# Mutating a minibinder against an Enterococcus DUF1697 domain-containing protein

Target sequence: MRYLALFRGINVGGRNIVKMKELKELFLELGFSDVRSYIQSGNLLFSSDQAISEFSETVTAAFTERFGFSVPIIYRTKDELFSLIENLPFTAEEILEAEMEETNVEHLYVYFSSSEMVPQELSEIGERAIVKSKDIYYLTDRSIRFSKLTPKLNKLTDELTARNWKTVIKLAALLKE

Starting binder, 67 residues: LIAEGEASLDRQDARNQGLIGLVKDPSVDPDERERAQTELTAGRRDYHDGEIAFAKMLRALDEADRQ

Structure prediction before any mutation:
Amino acid sequence: MRYLALFRGINVGGRNIVKMKELKELFLELGFSDVRSYIQSGNLLFSSDQAISEFSETVTAAFTERFGFSVPIIYRTKDELFSLIENLPFTAEEILEAEMEETNVEHLYVYFSSSEMVPQELSEIGERAIVKSKDIYYLTDRSIRFSKLTPKLNKLTDELTARNWKTVIKLAALLKE
Amino acid sequence: LIAEGEASLDRQDARNQGLIGLVKDPSVDPDERERAQTELTAGRRDYHDGEIAFAKMLRALDEADRQ
Repeated sequence: MRYLALFRGINVGGRNIVKMKELKELFLELGFSDVRSYIQSGNLLFSSDQAISEFSETVTAAFTERFGFSVPIIYRTKDELFSLIENLPFTAEEILEAEMEETNVEHLYVYFSSSEMVPQELSEIGERAIVKSKDIYYLTDRSIRFSKLTPKLNKLTDELTARNWKTVIKLAALLKE
Repeated sequence: LIAEGEASLDRQDARNQGLIGLVKDPSVDPDERERAQTELTAGRRDYHDGEIAFAKMLRALDEADRQ
């Protein structure tokens, strides 16, 4: 089975420094195959015949031992990522409207969770979030750095990590390769 | 197909970035900036539609490989 692992908060602001080469080596040492990384934000692709419940604790323990700190790690299968993309709830018109406010930032994100959440919609001025299962689709007219929704989203579940939509599409392509 | 789809998205993104440059350049003629804005809006729609089509193609390729 092909998996995506999303690490939360590595290589940010000079903190939690992880060389992607070392992270890939760790996964190979743990018996995963076809290990690939994409960019410095902690996107790993790998293959295993095990279910997430069978390896997740081992990966967390090994990561902490190797790097000296722990971060949340969120997993998706290839099929889950394909379904996530197909289930995008925003129309092209809604996305274009958000993009007209500021042209130099990303406007569309996914927050990933390991836990199911209650389906719901949340909004603030210039921001919308739609919760579907383990995924939160987030649309903003300005930089995510200034989000008023993110603190509220973090209360819905224990751990979230965000990726912009371009990264999500690229990860799907890499998972299919 | 995957490489071709990625290249198509990259070309549209590059066109959109060039248009953003025109929209933001105060030395560009106002009529040219307006045309660039209209083209940018259309190019962003094309990019978004292309991403969805690309993702559907990825799923279709995966389903074909399983059969």

The site on the DUF1697 protein was mostly helical. Its nonpolar residues, including Phe82, Ile95, Leu96, Ile169 and Ala173, lay among lysines and acidic side chains. The binder met it mainly with helix 2, while helix 1 supplied further contacts.

Every structure and binding outcome described here was predicted by computation, and none was measured. Each candidate was made from and compared with the template, the best design up to that point.

## The end of helix 2 and the charges around target Phe82

Arg66→Glu was predicted to impair binding. Near the end of helix 2, binder Arg66 had formed a salt bridge with target Asp79. Glutamate put a negative charge beside that aspartate, so an attraction probably became a repulsion. The starting design remained the template.

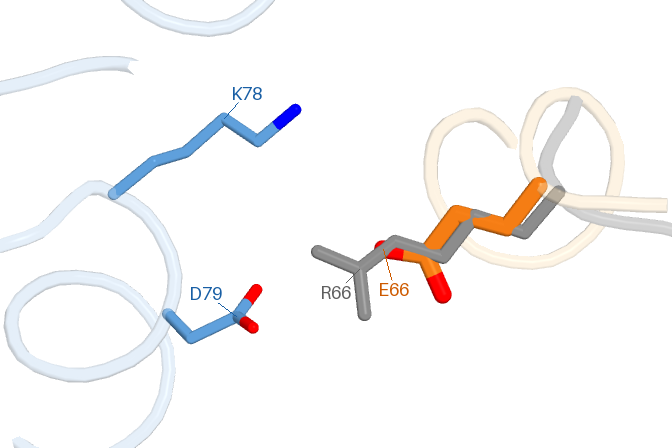
Arg66→Glu beside target Lys78 and Asp79, with the old side chain in gray, the new one in orange and target residues in blue. Here and below, any dashes link polar atoms that lie close in one sampled model; only those that persist from model to model count as bonds in the text.

With Arg59→Tyr, predicted affinity was far lower. Binder Arg59 had rested against target Phe82, hydrogen-bonded to Ser83 and paired with Glu86, using both its hydrocarbon stem and its charged tip. The tyrosine candidate could not be placed reliably on the target, so there were no new contacts to explain the size of the loss.

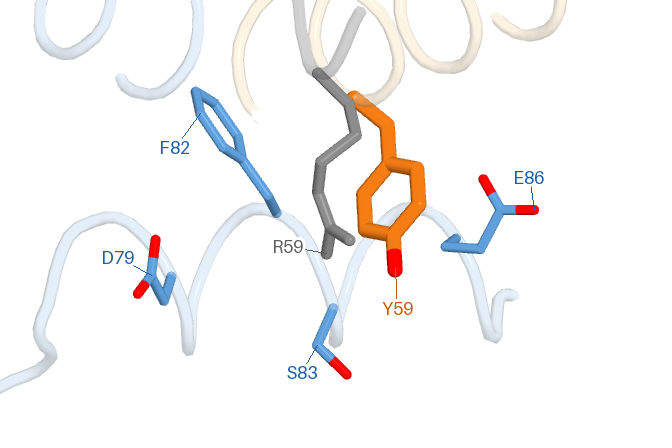
Arg59→Tyr with target Asp79, Phe82, Ser83 and Glu86.

The Arg59→Gln candidate was predicted to bind more weakly. Glutamine made a hydrogen bond to the backbone of target Phe82 but gave up arginine's packing there and its links to Ser83 and Glu86. A shorter, uncharged side chain apparently could not make up for them.

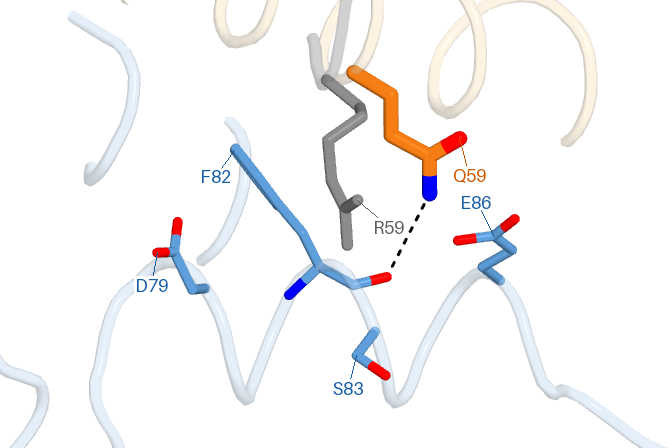
Arg59→Gln near target Asp79, Phe82, Ser83 and Glu86.

Together, Lys24→Ala and Asp62→Asn were predicted to be deleterious. On helix 1, alanine lost the lysine's contact with target Asn104. On helix 2, asparagine removed a negative charge from beside target Asp79 and hydrogen-bonded to both Asp79 and Lys78, but the salt bridge to Lys78 was gone. This candidate did not separate the two effects, and neither mutation was kept.

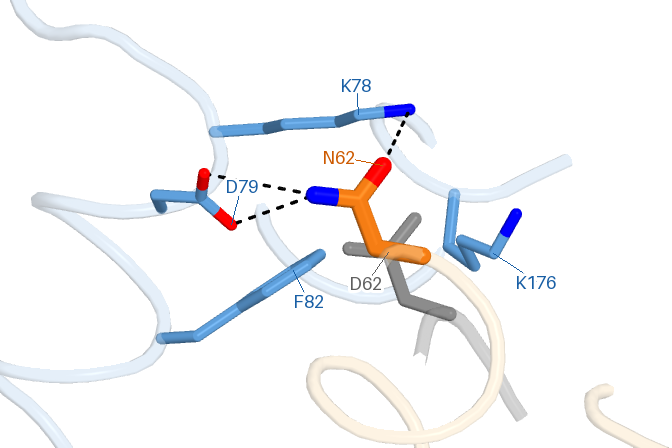
Asp62→Asn among target Lys78, Asp79, Phe82 and Lys176.

## The middle of the interface

His48→Arg was predicted to improve binding and entered the template. Like histidine, the arginine on helix 2 lay against target Ala92 and Ile95, but it also reached Glu99 to form a salt bridge. The benefit plausibly came from adding a charge pair while preserving the packing.

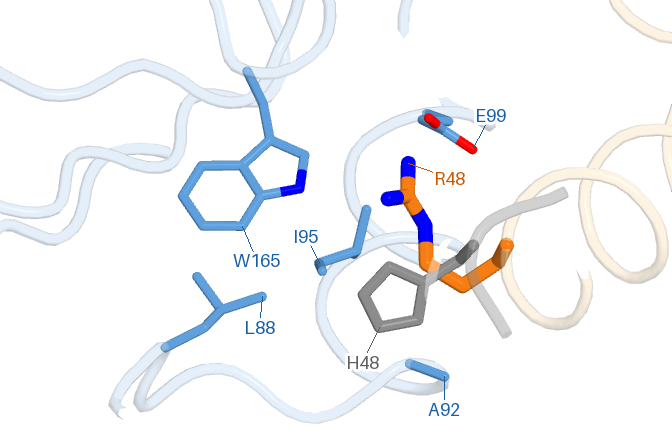
His48→Arg with target Leu88, Ala92, Ile95, Glu99 and Trp165.

Glu6→Leu with Ala55→Ile gave a higher predicted affinity, and both were carried forward. On helix 1, Glu6 had paired with target Lys170 but sat near the like charge of Glu177. Leucine instead made nonpolar contact with target Lys170 and Ala173. On helix 2, Ala55 had only grazed target Ile85 and Ile169, whereas isoleucine settled against both. Relief of repulsion, fuller hydrophobic packing or both could have been responsible.

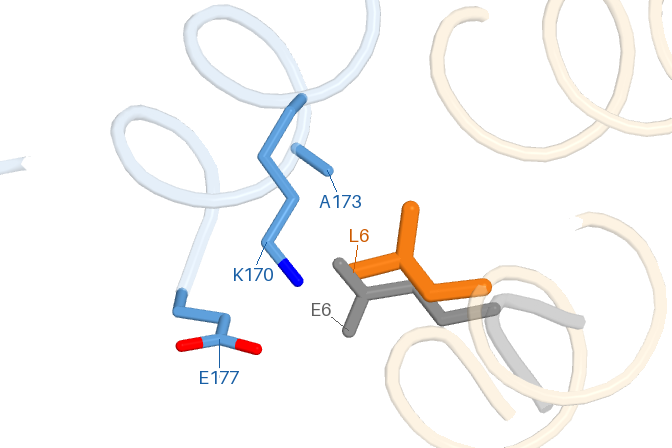
Glu6→Leu beside target Lys170, Ala173 and Glu177.

The combination of Phe54→His and Arg59→Phe was predicted to be neutral and was not adopted. Histidine at binder position 54 lost most of the contact with target Ile169 and Ala173. Phenylalanine at 59 surrendered the salt bridge to target Glu86 but lay across Phe82, Ile85 and Glu86. A gain may have offset a loss, or both effects may have been small. Either way, the tyrosine result did not amount to a rule against aromatic rings at 59.

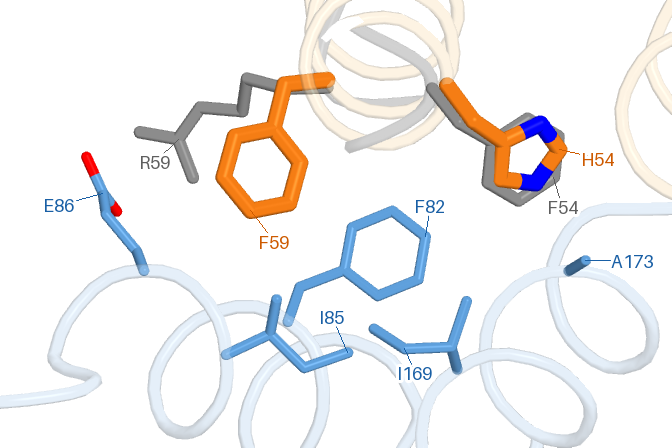
Arg59→Phe and Phe54→His with target Phe82, Ile85, Glu86, Ile169 and Ala173.

Leu58→Phe lowered predicted affinity. In this template, the helix 2 leucine fitted against target Ala172, Ala173 and Lys176. Phenylalanine kept Ala172 and reached target Phe82 but lost the other two, suggesting that a broad, rigid ring matched this surface less well.

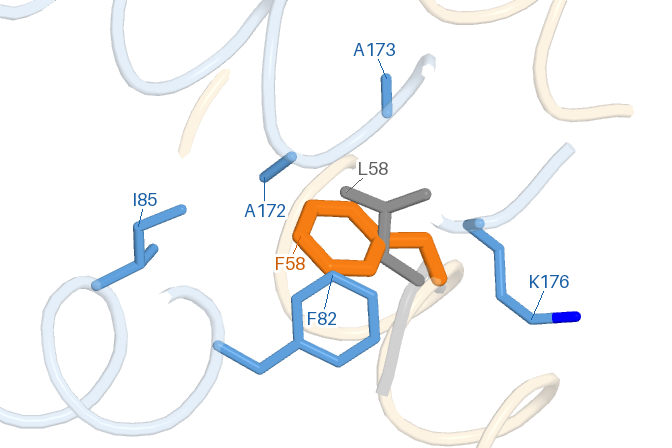
Leu58→Phe among target Phe82, Ile85, Ala172, Ala173 and Lys176.

## Around target Leu96 and Lys166

The Arg44→Met candidate was predicted to bind far more tightly and became the template. On helix 2, Arg44 had formed a salt bridge with target Glu99 and a hydrogen bond to the backbone of Thr103. Methionine lay on target Ile95 and Leu96 instead, and the binder shifted. Binder Ile20 moved from target Thr103 and Asn104 to Leu96 and Met100, while binder Gln17 gained a hydrogen bond to target Glu99. Covering this hydrophobic patch with both helices was probably worth more than the arginine's polar contacts.

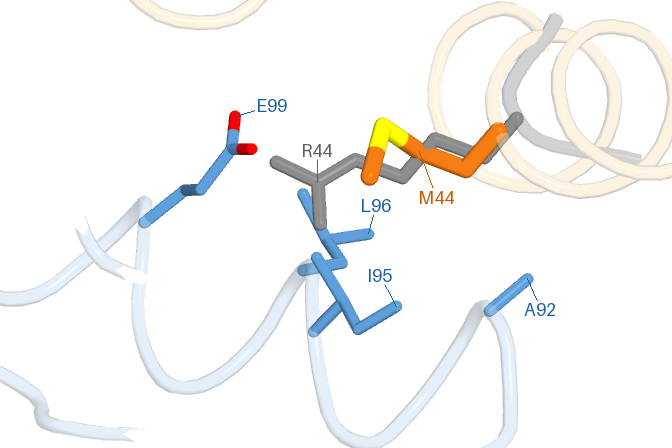
Arg44→Met, with the old binder laid onto the new pose, beside target Ala92, Ile95, Leu96 and Glu99.

Asp13→Ser left predicted affinity essentially unchanged. The helix 1 aspartate had paired with target Lys166, and serine found no lasting partner. That salt bridge seemed to contribute little overall, as often happens when water competes for the charges. The template kept Asp13.

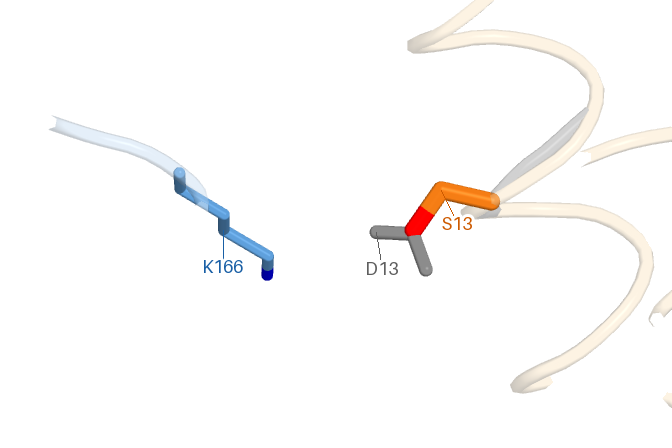
Asp13→Ser opposite target Lys166.

Leu40→Arg was predicted to be deleterious. The helix 2 leucine had touched target Leu96. Arginine kept that contact, hydrogen-bonded to the same residue's backbone, reached target Met100 and paired with Glu99. However, binder Ile20 lost its hold on target Leu96 and Met100. The arginine may have displaced hydrophobic packing that was more useful than its own new contacts.

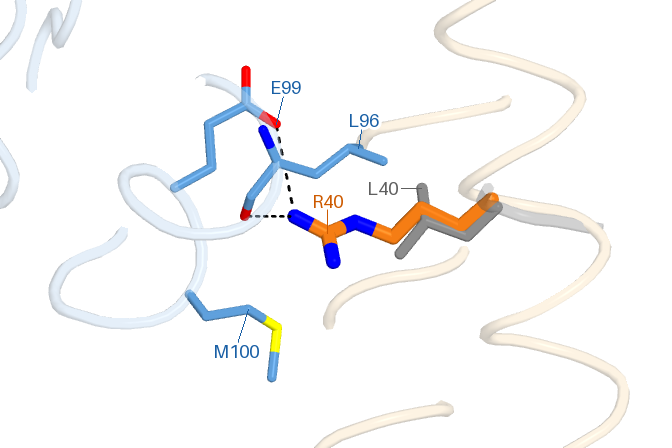
Leu40→Arg with target Leu96, Glu99 and Met100.

## Along helix 2

On its own, Asp62→Asn was predicted to impair binding severely. Binder Asp62 had by now formed salt bridges with both target Lys78 and Lys176. Asparagine offered hydrogen bonds to target Lys78 and Asp79 and packing against Phe82 and Lys176, but no charge. The binder also moved: its Ile20 left target Leu96 and Met100 for Thr103, and its Gln17 lost target Glu99. Attraction to the lysines evidently outweighed repulsion from Asp79 and may have helped hold the pose.

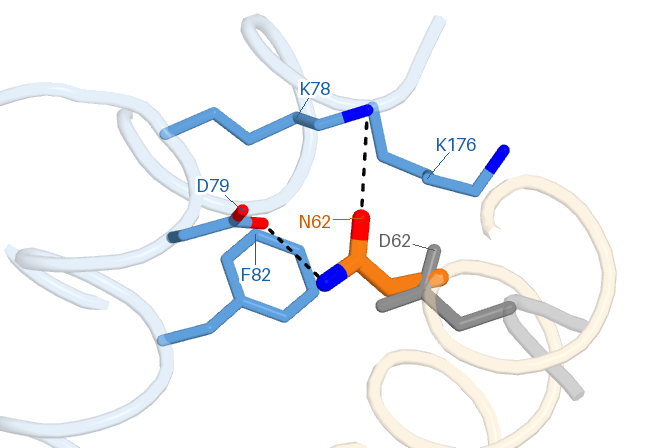
Asp62→Asn, with the old binder laid onto the new pose, near target Lys78, Asp79, Phe82 and Lys176.

A candidate carrying Arg48→Met and Arg59→Val was predicted to bind more weakly. In the current template, binder Arg48 hydrogen-bonded to the backbone of target Ile85 and Glu86 and leaned on Leu88. Methionine lay against target Ala92 and Ile95 instead. Valine at 59 retained target Phe82 but lost the bonds to Ser83 and Glu86. Losing polar contacts around Glu86 was a likely cause, though the cost could not be assigned to either mutation.

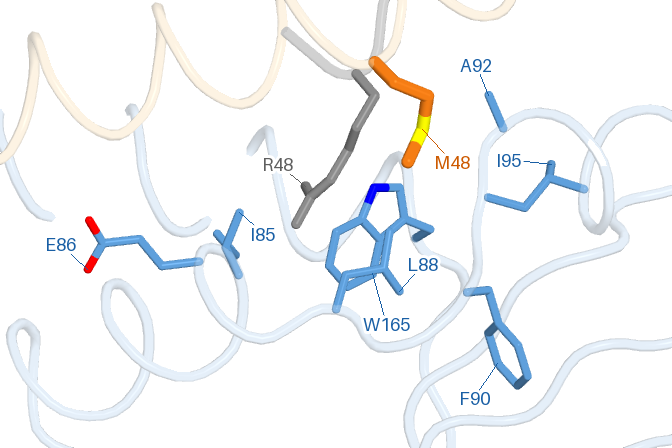
Arg48→Met with target Ile85, Glu86, Leu88, Ala92 and Ile95.

For Gln37→Ile with Asp62→Asn, predicted affinity was lower. Binder Gln37 had only brushed target Leu96, and isoleucine made no consistent contact. Binder Asn62 hydrogen-bonded to target Lys78 and touched Lys176, but both salt bridges were lost. Given its effect alone, Asp62→Asn was the likelier cause. Why the pair fared less badly was not clear from the contacts.

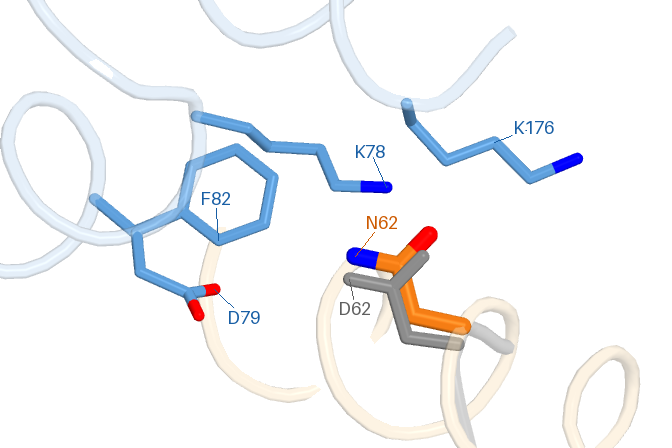
Asp62→Asn beside target Lys78, Asp79, Phe82 and Lys176.

Leu58→Met was predicted to be neutral, and leucine stayed. Methionine preserved the contacts with target Phe82, Ala172 and Lys176 and added Ala173, while binder Glu51 lost its packing against target Trp165. A flexible nonpolar chain seemed to fit where the phenylalanine ring had been less suitable.

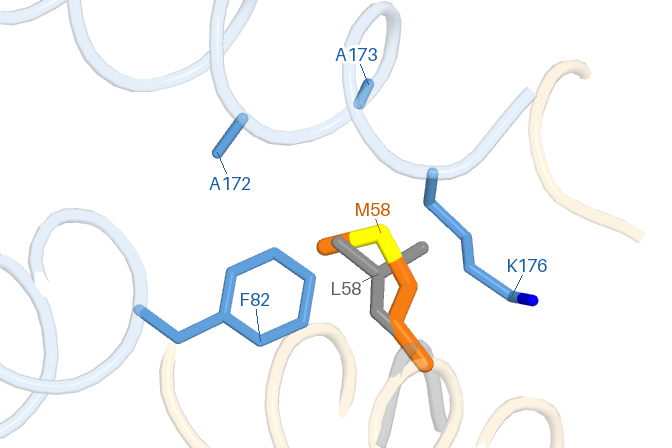
Leu58→Met among target Phe82, Ala172, Ala173 and Lys176.

## The whole interface

The best design carried Glu6→Leu, Arg44→Met, His48→Arg and Ala55→Ile. It was predicted to bind far more tightly than the starting binder, and its interface was modelled with confidence.

Final sequence: LIAEGLASLDRQDARNQGLIGLVKDPSVDPDERERAQTELTAGMRDYRDGEIAFIKMLRALDEADRQ

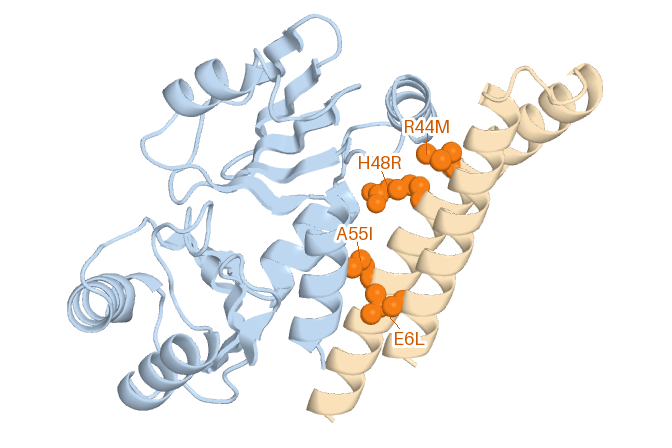
The final complex, with the target in pale blue, the binder in pale orange and the side chains that differ from the start as orange spheres.

The predictions favored nonpolar binder side chains over two areas of the target. Met44, supported by Ile20 and Leu40, covered target Ile95, Leu96 and Met100. Leu6, Ile55 and leucine or methionine at 58 covered the surface around target Phe82, Ile85, Ala172 and Ala173, although Leu6 and Ile55 were tested only together.

They also favored particular charges on the binder: aspartate at 62 for target Lys78 and Lys176, arginine at 59 for Ser83 and Glu86, and arginine at 48, which ended up bonded to the backbone of target Ile85 and Glu86. The salt bridge from binder Asp13 appeared dispensable. On the binder, the predictions argued against glutamate at 66 beside target Asp79, asparagine at 62, phenylalanine at 58, tyrosine or glutamine at 59, and arginine at 40 or 44 next to the target's Leu96 patch, even where it formed a salt bridge.